# Shaping a nanobody against a tRNA-specific adenosine deaminase

The target is the tRNA-specific adenosine deaminase of Candidatus Hamiltonella defensa. The site centers on a helix near its N-terminus, together with the preceding loop, a neighboring strand and a C-terminal helix.

Target sequence: MNIKTLPAPDSELDHHYWMRHALSLAEQAQASGEVPIGAVVVVNNQSIGEGWNQSVMCHDPTAHAEIIALRQAGRHQKNYRLVNATLYVTLEPCMMCVGAIMHSRIRGLVYGAPDPKKGGVAFLTRMMNIQVKRIDIKTDVLSQTCSRMLVDFFQQRRREQKAQVLKK

Starting nanobody: QVQLVESGGGLVQAGGSLRLSCAASGSSLSILLYGWYRQAPGKQRDFLAVIYSGGSTDYADSVKGRFTISRDNAKNTAYLQMNSLKVEDTAVYYCAAKLPGRPAQDYWGQGTQVTVSS

A model of the two together, with the target as the first chain:
């Protein structure tokens, strides 16, 4: 029996709650040796789509957390238009995922850690102005935790690569 | 199929300490996170703390510095160490756990009463 919808009675989304949910999905990616990025699509304070990074496991360069979550949400709603939904993702979406977000007509985007090298939100903002669209964007939700999970993953990867070289 | 059982609640004087435990039981336990929440009479359930499988933690501002969440994966148990308790900490305390699934599955315990007297 689940009672996790109890935080839903107030009038506002609890962004920290849903980012913690996305972080738990990021942990699943990390457990599979993937970059720890998680995403959840939320409507009426309920998860309708969940994803974590699976690019290596699926041999699919498009298998980002956001894409997987949006696909599940579309199947759940039987509609690619997710107009009342909010996407939570642990890392700033890249250019590809920004394109998917725009196609989904999603109402809100919430992300944790910035990605200065590969982030696409500046592009999303520009396209919103050109197309006269409004997506509510909130940044830095649990940003330290989201960033630390990524840093720890890459540090572990470097240690593993160093150990592999020493065995040769 | 997963059951969470909280323990360690009770009556304590303000300034005191309590340690809550949350024992998870069932088959195929691969717990992604544990969370602690509380609910006072007439109020919404409040988030307190979370611990992820990798050991990262987050806390509500109201308890940061006073409460510490930990987990023992060998025992499938989470703990909440509560120090410097205040009367306003009086509530029913709930443990939650998230397990893998499609979607990920959330489980809740029955709650344990904590009462802080002045």
């Amino acid at each position: 029996m689940n009672i996790k919808t109890l935080p839903a009675p107030d009038s506002e989304l609890d962004h920290h709650y849903w980012m913690r949910h996305a972080l738990s999905l990021a942990e699943q990616a990390q457990a599979s040796g993937e970059v720890p990025i998680g995403a959840v699509v939320v409507v009426n304070n309920q998860s309708i789509g969940e994803g974590w990074n699976q690019s290596v496991m699926c041999h699919d360069p498009t298998a980002h957390a956001e894409i997987i979550a949006l696909r599940q949400a579309g199947r759940h709603q039987k509609n690619y238009r997710l107009v009342n939904a909010t996407l939570y993702v642990t890392l700033e979406p890249c250019m590809m995922c920004v394109g998917a977000i725009m196609h989904s007509r999603i109402r809100g985007l919430v992300y944790g850690a910035p990605d200065p090298k590969k982030g696409g939100v500046a592009f999303l903002t520009r396209m919103m102005n050109i197309q006269v669209k409004r997506i509510d964007i909130k940044t830095d939700v649990l940003s330290q935790t989201c960033s630390r999970m990524l840093v720890d993953f890459f540090q572990q990867r470097r240690r593993e690569q160093k150990a592999q070289v020493l065995k040769k | 199929q997963v059951q969470l059982v909280e323990s360690g609640g009770g009556l304590v004087q303000a300034g005191g300490s309590l340690r809550l435990s949350c024992a998870a039981s069932g088959s195929s336990l691969s717990i992604l996170l544990y969370g602690w929440y509380r609910q006072a009479p007439g109020k919404q359930r409040d988030f307190l703390a979370v611990i992820y499988s990798g050991g990262s933690t987050d806390y509500a501002d109201s308890v940061k510095g006073r409460f510490t969440i930990s987990r023992d994966n060998a025992k499938n148990t989470a703990y909440l160490q509560m120090n410097s308790l205040k009367v306003e900490d009086t509530a029913v305390y709930y443990c939650a756990a998230k397990l893998p699934g499609r979607p990920a599955q959330d489980y809740w315990g029955q709650g344990t009463q904590v009462t802080v007297s002045s």

All structures and outcomes here are computed, and none is measured. Numbering runs sequentially along each chain, without an antibody scheme. Each design mutates the incumbent, the best nanobody so far, and is compared with it.

## 1. L32V

Problem: What does L32V do in CDR1?

Solution: It is expected to reduce affinity. L32 rests against target S24 and Q28, and the mutant has no reliable pose. Valine may be too short to reach them.

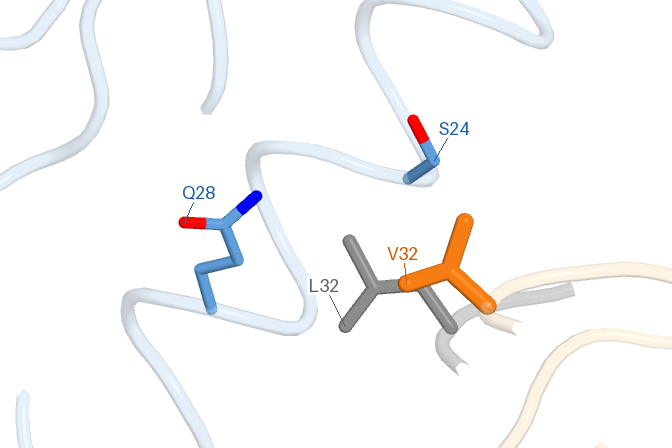
L32V near target S24 and Q28, with the old side chain gray, the new one orange and target residues blue. The close-ups each come from a single predicted structure, whose polar contacts are dashed; the text goes by what most predictions agree on, which may be fewer bonds.

## 2. L33G

Problem: How does L33G, also in CDR1, fare?

Solution: It is predicted to destabilize the complex greatly. Glycine removes the side chain touching target S24, and the binder's placement becomes uncertain. In this starting design, lost packing or added flexibility could be responsible.

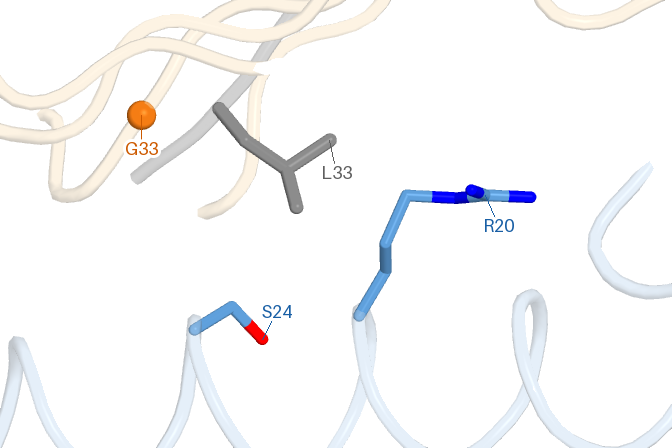
L33G near target R20 and S24.

## 3. Y52H

Problem: What follows from Y52H in CDR2?

Solution: It is computed to be highly unfavorable. Y52 lies against target L23, E27 and T145, whereas histidine yields no dependable pose. Its smaller, more polar ring probably covers this patch poorly.

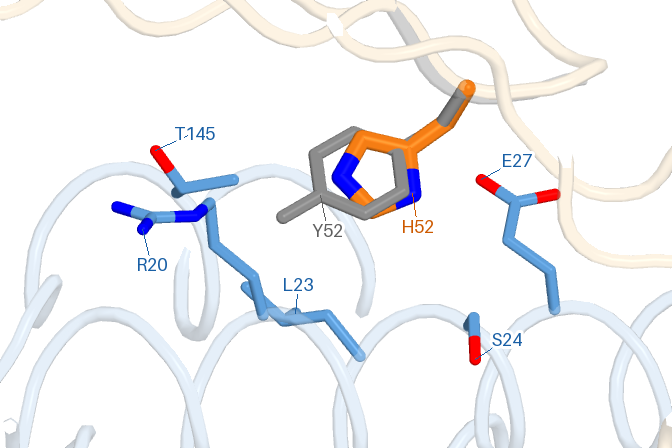
Y52H overlaid on the incumbent's pose, near target L23, E27 and T145.

## 4. L33F, V50D, K98N

Problem: How do L33F (CDR1), V50D (CDR2) and K98N (CDR3) act together?

Solution: They are expected to hurt. Originally, L33 meets target S24, V50 meets target R20, and K98 packs against and hydrogen-bonds to target H21. The mutant cannot be placed confidently, so even a salt bridge from D50 to R20, plausible on paper, finds no support.

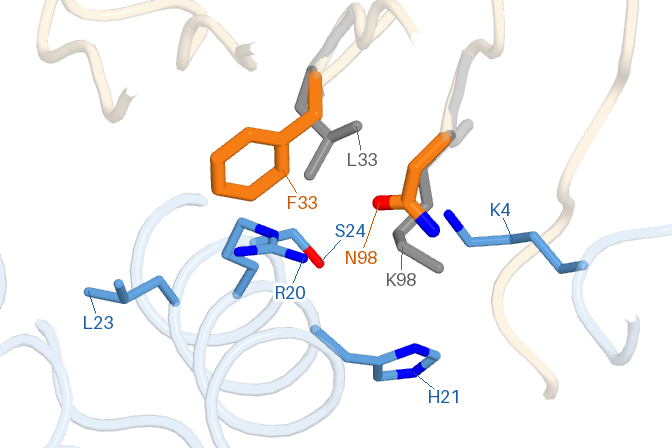
L33F and K98N overlaid on the incumbent's pose, near target R20, H21 and S24.

## 5. Y52D, T57N, D106L

Problem: What about Y52D and T57N in CDR2, with D106L in CDR3?

Solution: The set is predicted to diminish binding sharply, and no clear pose emerges. T57 only grazes target T145 and R148, as D106 does target Y17. Y52D is the likeliest culprit, since it removes the ring and puts a negative charge near target E27.

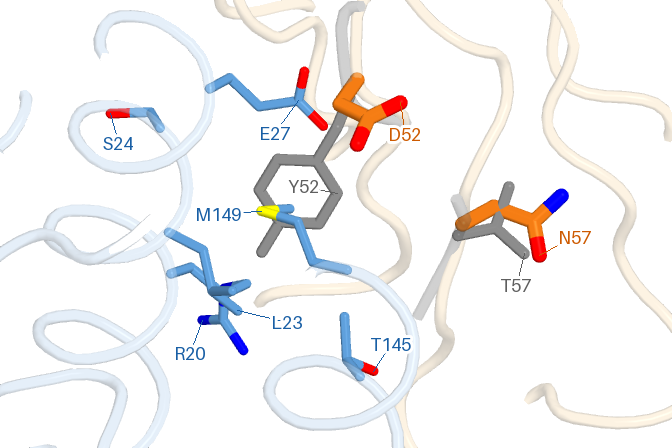
Y52D and T57N overlaid on the incumbent's pose, near target L23, E27 and T145.

## 6. G54S

Problem: What does G54S change in CDR2?

Solution: It is expected to enhance affinity and becomes the incumbent. Glycine hardly reaches target E27, but serine makes both backbone and side-chain hydrogen bonds to it, a small hydroxyl apparently suiting the carboxylate. The pose shifts, bringing binder P103 against target S47 and binder W108 against target L6.

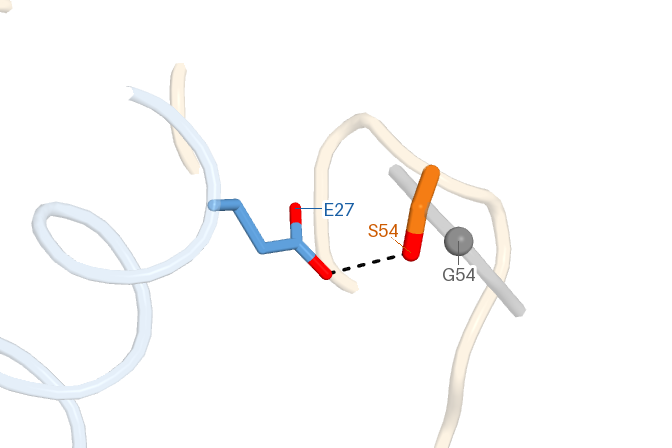
G54S beside target E27.

## 7. S30R, S53A, K98M

Problem: How do S30R (CDR1), S53A (CDR2) and K98M (CDR3) combine?

Solution: They are predicted to boost binding strongly, and all are kept. R30 hydrogen-bonds to target Q28, where serine had no lasting contact. A53 gives up the side-chain bond to target E27 but retains the backbone one. M98 loses lysine's hydrogen bond and nestles against target H21 and L25, perhaps a better setting for an uncharged chain.

In the shifted pose, binder L32 gains a backbone hydrogen bond with target S24, and binder Y37 meets target Y17. No single mutation can take the credit.

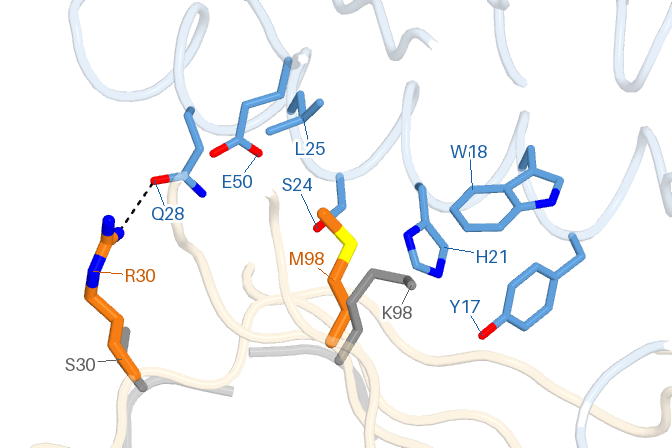
K98M and S30R near target H21, L25 and Q28.

## 8. Y52H, R102Y, P103F

Problem: What happens when Y52H joins the CDR3 mutations R102Y and P103F?

Solution: The combination is expected to hurt badly, leaving the pose unresolved. In the incumbent, Y52 covers target L23, S24 and E27, R102 touches target Q72, and P103 fits against target S47, I48 and H76. Y52H was damaging alone, so the two CDR3 aromatics cannot be judged.

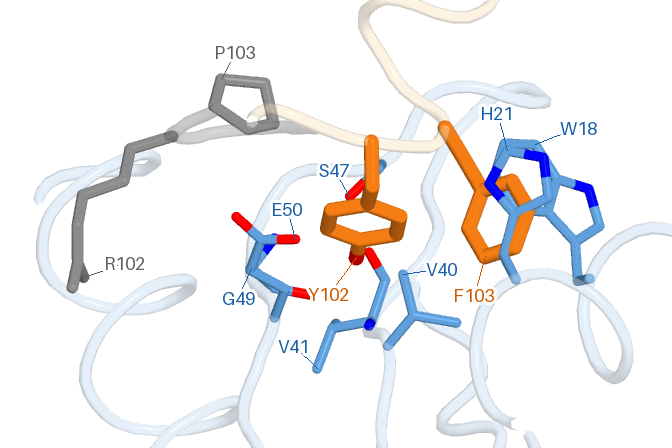
P103F and R102Y overlaid on the incumbent's pose, near target S47, G49 and E50.

## 9. S28D, S56I

Problem: What comes of S28D in CDR1 and S56I in CDR2?

Solution: The pair is computed to be unfavorable. Position 28 makes no steady contact either way. S56 merely brushes target E27, while isoleucine packs against target R148 and M149. The pose moves, however: binder L32 trades its hydrogen bond to target S24 for packing, and the bond from binder R30 to target Q28 and the contact of binder Y37 with target Y17 disappear. These losses may offset the gain.

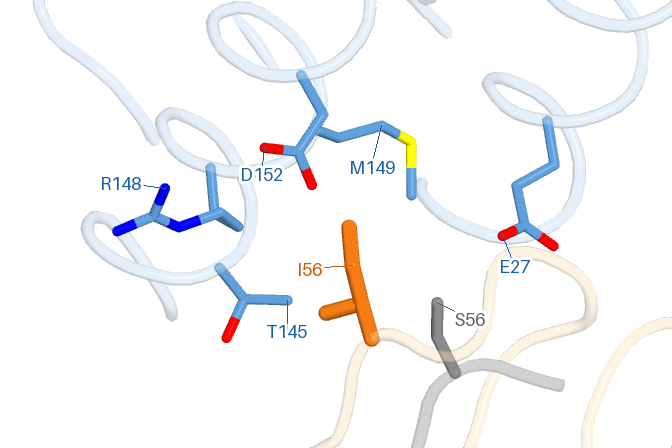
S56I near target E27, R148 and M149.

## 10. S54I, M98L, P103T

Problem: How does the binder respond to S54I, M98L and P103T?

Solution: They are predicted to destabilize the complex severely, and no trustworthy pose remains. Isoleucine lacks S54's hydroxyl for target E27, branched leucine may fit target H21 and L25 less well than methionine, and threonine replaces the proline against target S47, I48 and H76. Any could contribute.

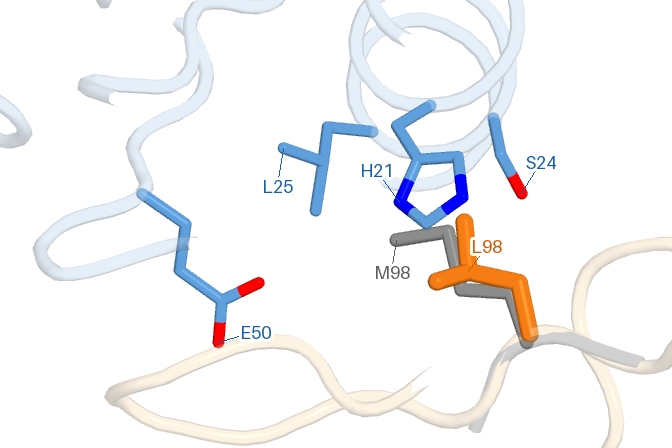
M98L overlaid on the incumbent's pose, near target H21 and L25.

## 11. M98I, R102E

Problem: What is the effect of M98I and R102E in CDR3?

Solution: They are expected to reduce affinity substantially. I98 keeps target H21 but loses L25, suggesting that methionine's reach matters. E102 still touches target Q72 despite the reversed charge. Binder D106 gains packing with target Y17, while binder Y37 loses it and binder L32 loses its bond to target S24.

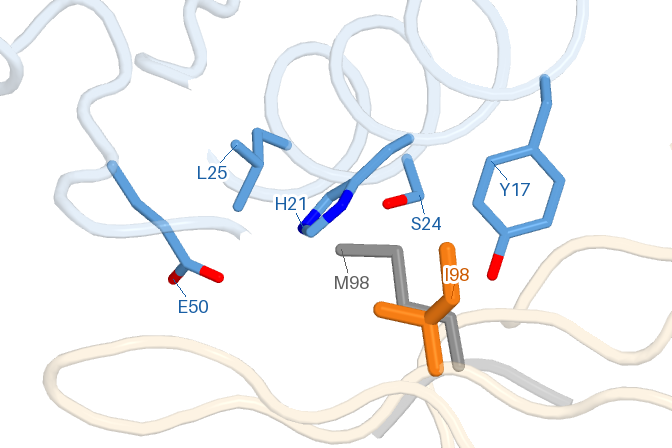
M98I near target H21 and L25.

## 12. L33G, S56I, P100A

Problem: What do L33G, S56I and the CDR3 mutation P100A do together?

Solution: They are predicted to stabilize the complex, giving a new incumbent. I56 again reaches target R148 and M149, and A100 grazes target Q28, where proline had no steady contact. G33 makes no lasting contact, but L33 by now only skims target R20, H21 and S24, which may explain why glycine is tolerated here.

The pose shifts with the same losses as in design 9, but this time binder A104 and D106 gain packing against target E50 and Y17, respectively. A mutation's value evidently depends on its surroundings.

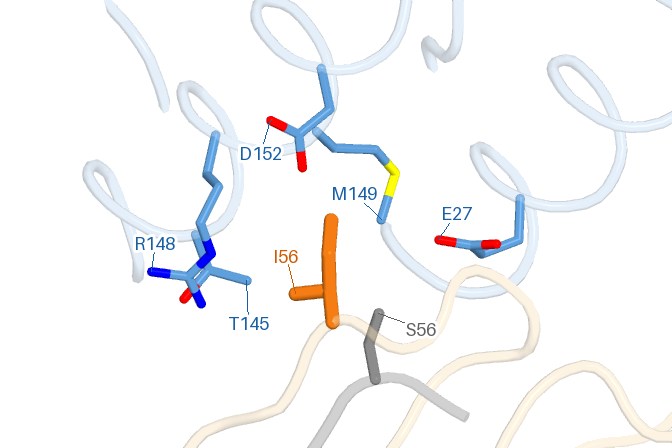
S56I near target R148, M149 and D152.

## 13. I56V, T57Y

Problem: How do the CDR2 neighbors I56V and T57Y fare?

Solution: They are expected to help, and both carry forward. The smaller valine preserves packing with target R148 and M149, while Y57 lightly touches target T145, where threonine had no steady contact. Binder D58 loses its hydrogen bond to T145, but binder Y52 gains one to the backbone of target R20 and meets target M149. The benefit may therefore come indirectly, from a better-seated Y52.

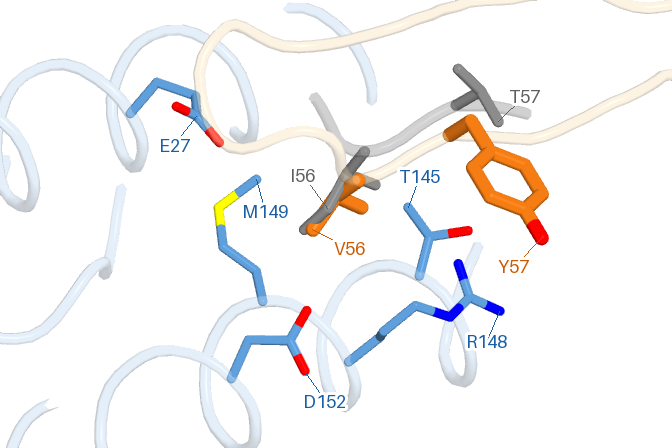
I56V and T57Y near target T145, R148 and M149.

## 14. S54H, P103K

Problem: What results from S54H and P103K?

Solution: The pair is computed to be very unfavorable, with no convincing pose. P103 now scarcely contacts target E50, whereas S54 bonds twice to target E27. Histidine may be too bulky there, though replacing proline could also loosen CDR3.

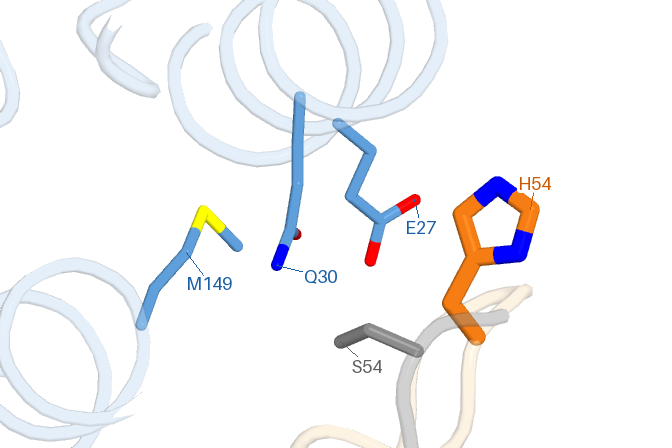
S54H near target E27, Q30 and M149.

## 15. A53N, V56F, D106F

Problem: What happens with A53N, V56F and D106F?

Solution: They are predicted to diminish binding markedly. N53, like alanine, hardly touches target E27, and F56 adds target T145 to valine's contacts. F106 lies against target H21 and S24 but forfeits aspartate's hydrogen bonds to target Y17 and H21, a plausible cost.

Elsewhere, binder D58 gains a salt bridge to target R20 and a hydrogen bond to target T145, while binder L32, R45 and V50 lose packing with target E27, L6 and R20, respectively.

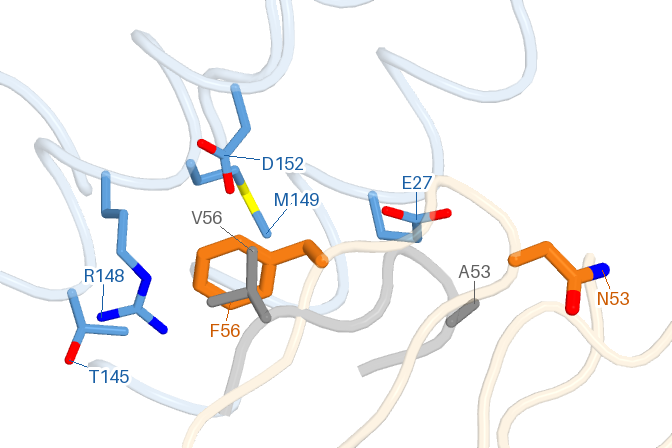
V56F and A53N near target E27, T145, R148 and M149.

## 16. Y52F, A53V, S54V

Problem: How do Y52F, A53V and S54V affect CDR2?

Solution: They are expected to hurt considerably, and the pose becomes uncertain. Y52F and S54V remove hydroxyls that bond to the backbone of target R20 and to target E27, while A53V adds bulk beside E27. The polar losses are a likely cause, though neither is isolated.

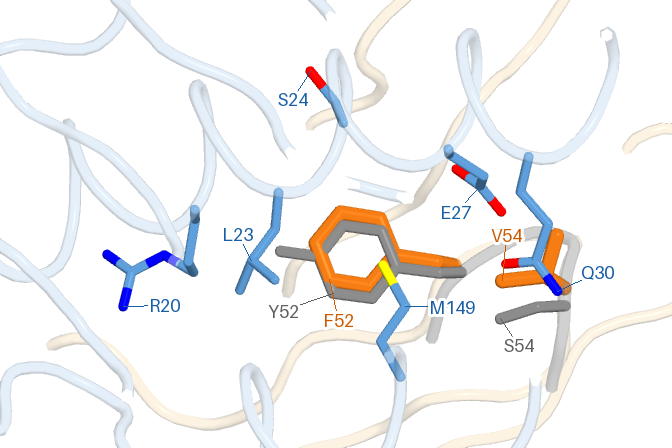
Y52F and S54V near target R20, L23 and E27.

## 17. S54E

Problem: What does S54E do alone?

Solution: It is predicted to destabilize the complex drastically, with no credible pose. Glutamate replaces the hydroxyl donating to target E27 with a longer, negative side chain, which probably crowds and repels that residue.

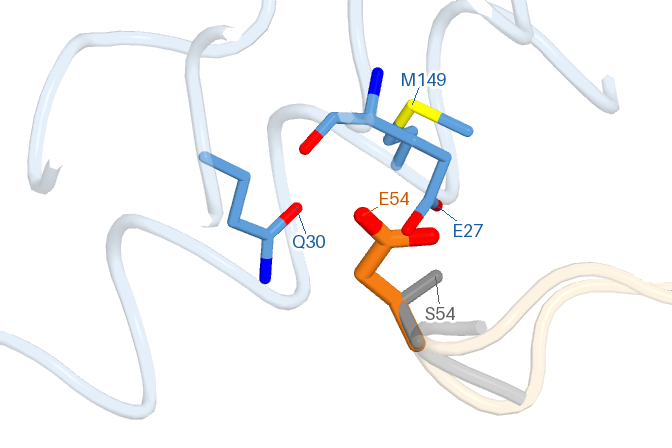
S54E overlaid on the incumbent's pose, near target E27 and Q30.

## The resulting nanobody

Design 13 is the overall best, with a confidently modelled interface and far better predicted binding than the start. It carries S30R, L33G, S53A, G54S, S56V, T57Y, K98M and P100A.

Final sequence: QVQLVESGGGLVQAGGSLRLSCAASGSSLRILGYGWYRQAPGKQRDFLAVIYASGVYDYADSVKGRFTISRDNAKNTAYLQMNSLKVEDTAVYYCAAMLAGRPAQDYWGQGTQVTVSS

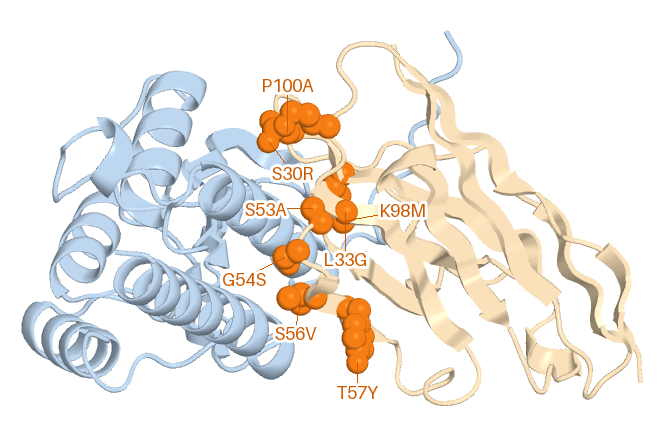
The final complex, with the target pale blue, the binder pale orange and side chains that differ from the start as orange spheres.

## What this target wants

The predictions favor a binder that covers the target helix from Y17 to Q28. The clearest preferences, from single mutations, are leucine at binder position 32 against target S24, E27 and Q28, tyrosine at 52 across target R20, L23, S24 and E27, and serine at 54 donating hydrogen bonds to target E27.

Combined mutations suggest flexible methionine at 98 against target H21, a modest hydrophobic residue at 56 against target R148 and M149, and aspartate at 106 for target Y17 and H21. Binder F47 and V50 flank target R20, binder A104 meets target E50, and binder R45, Y107 and W108 hold the target's N-terminal loop.

The predictions argue against shortening 32, replacing the tyrosine at 52, placing acids or bulky groups at 54 and, less certainly, branching at 98. Glycine at 33 and isoleucine at 56 depend on context and need reassessing whenever the pose moves.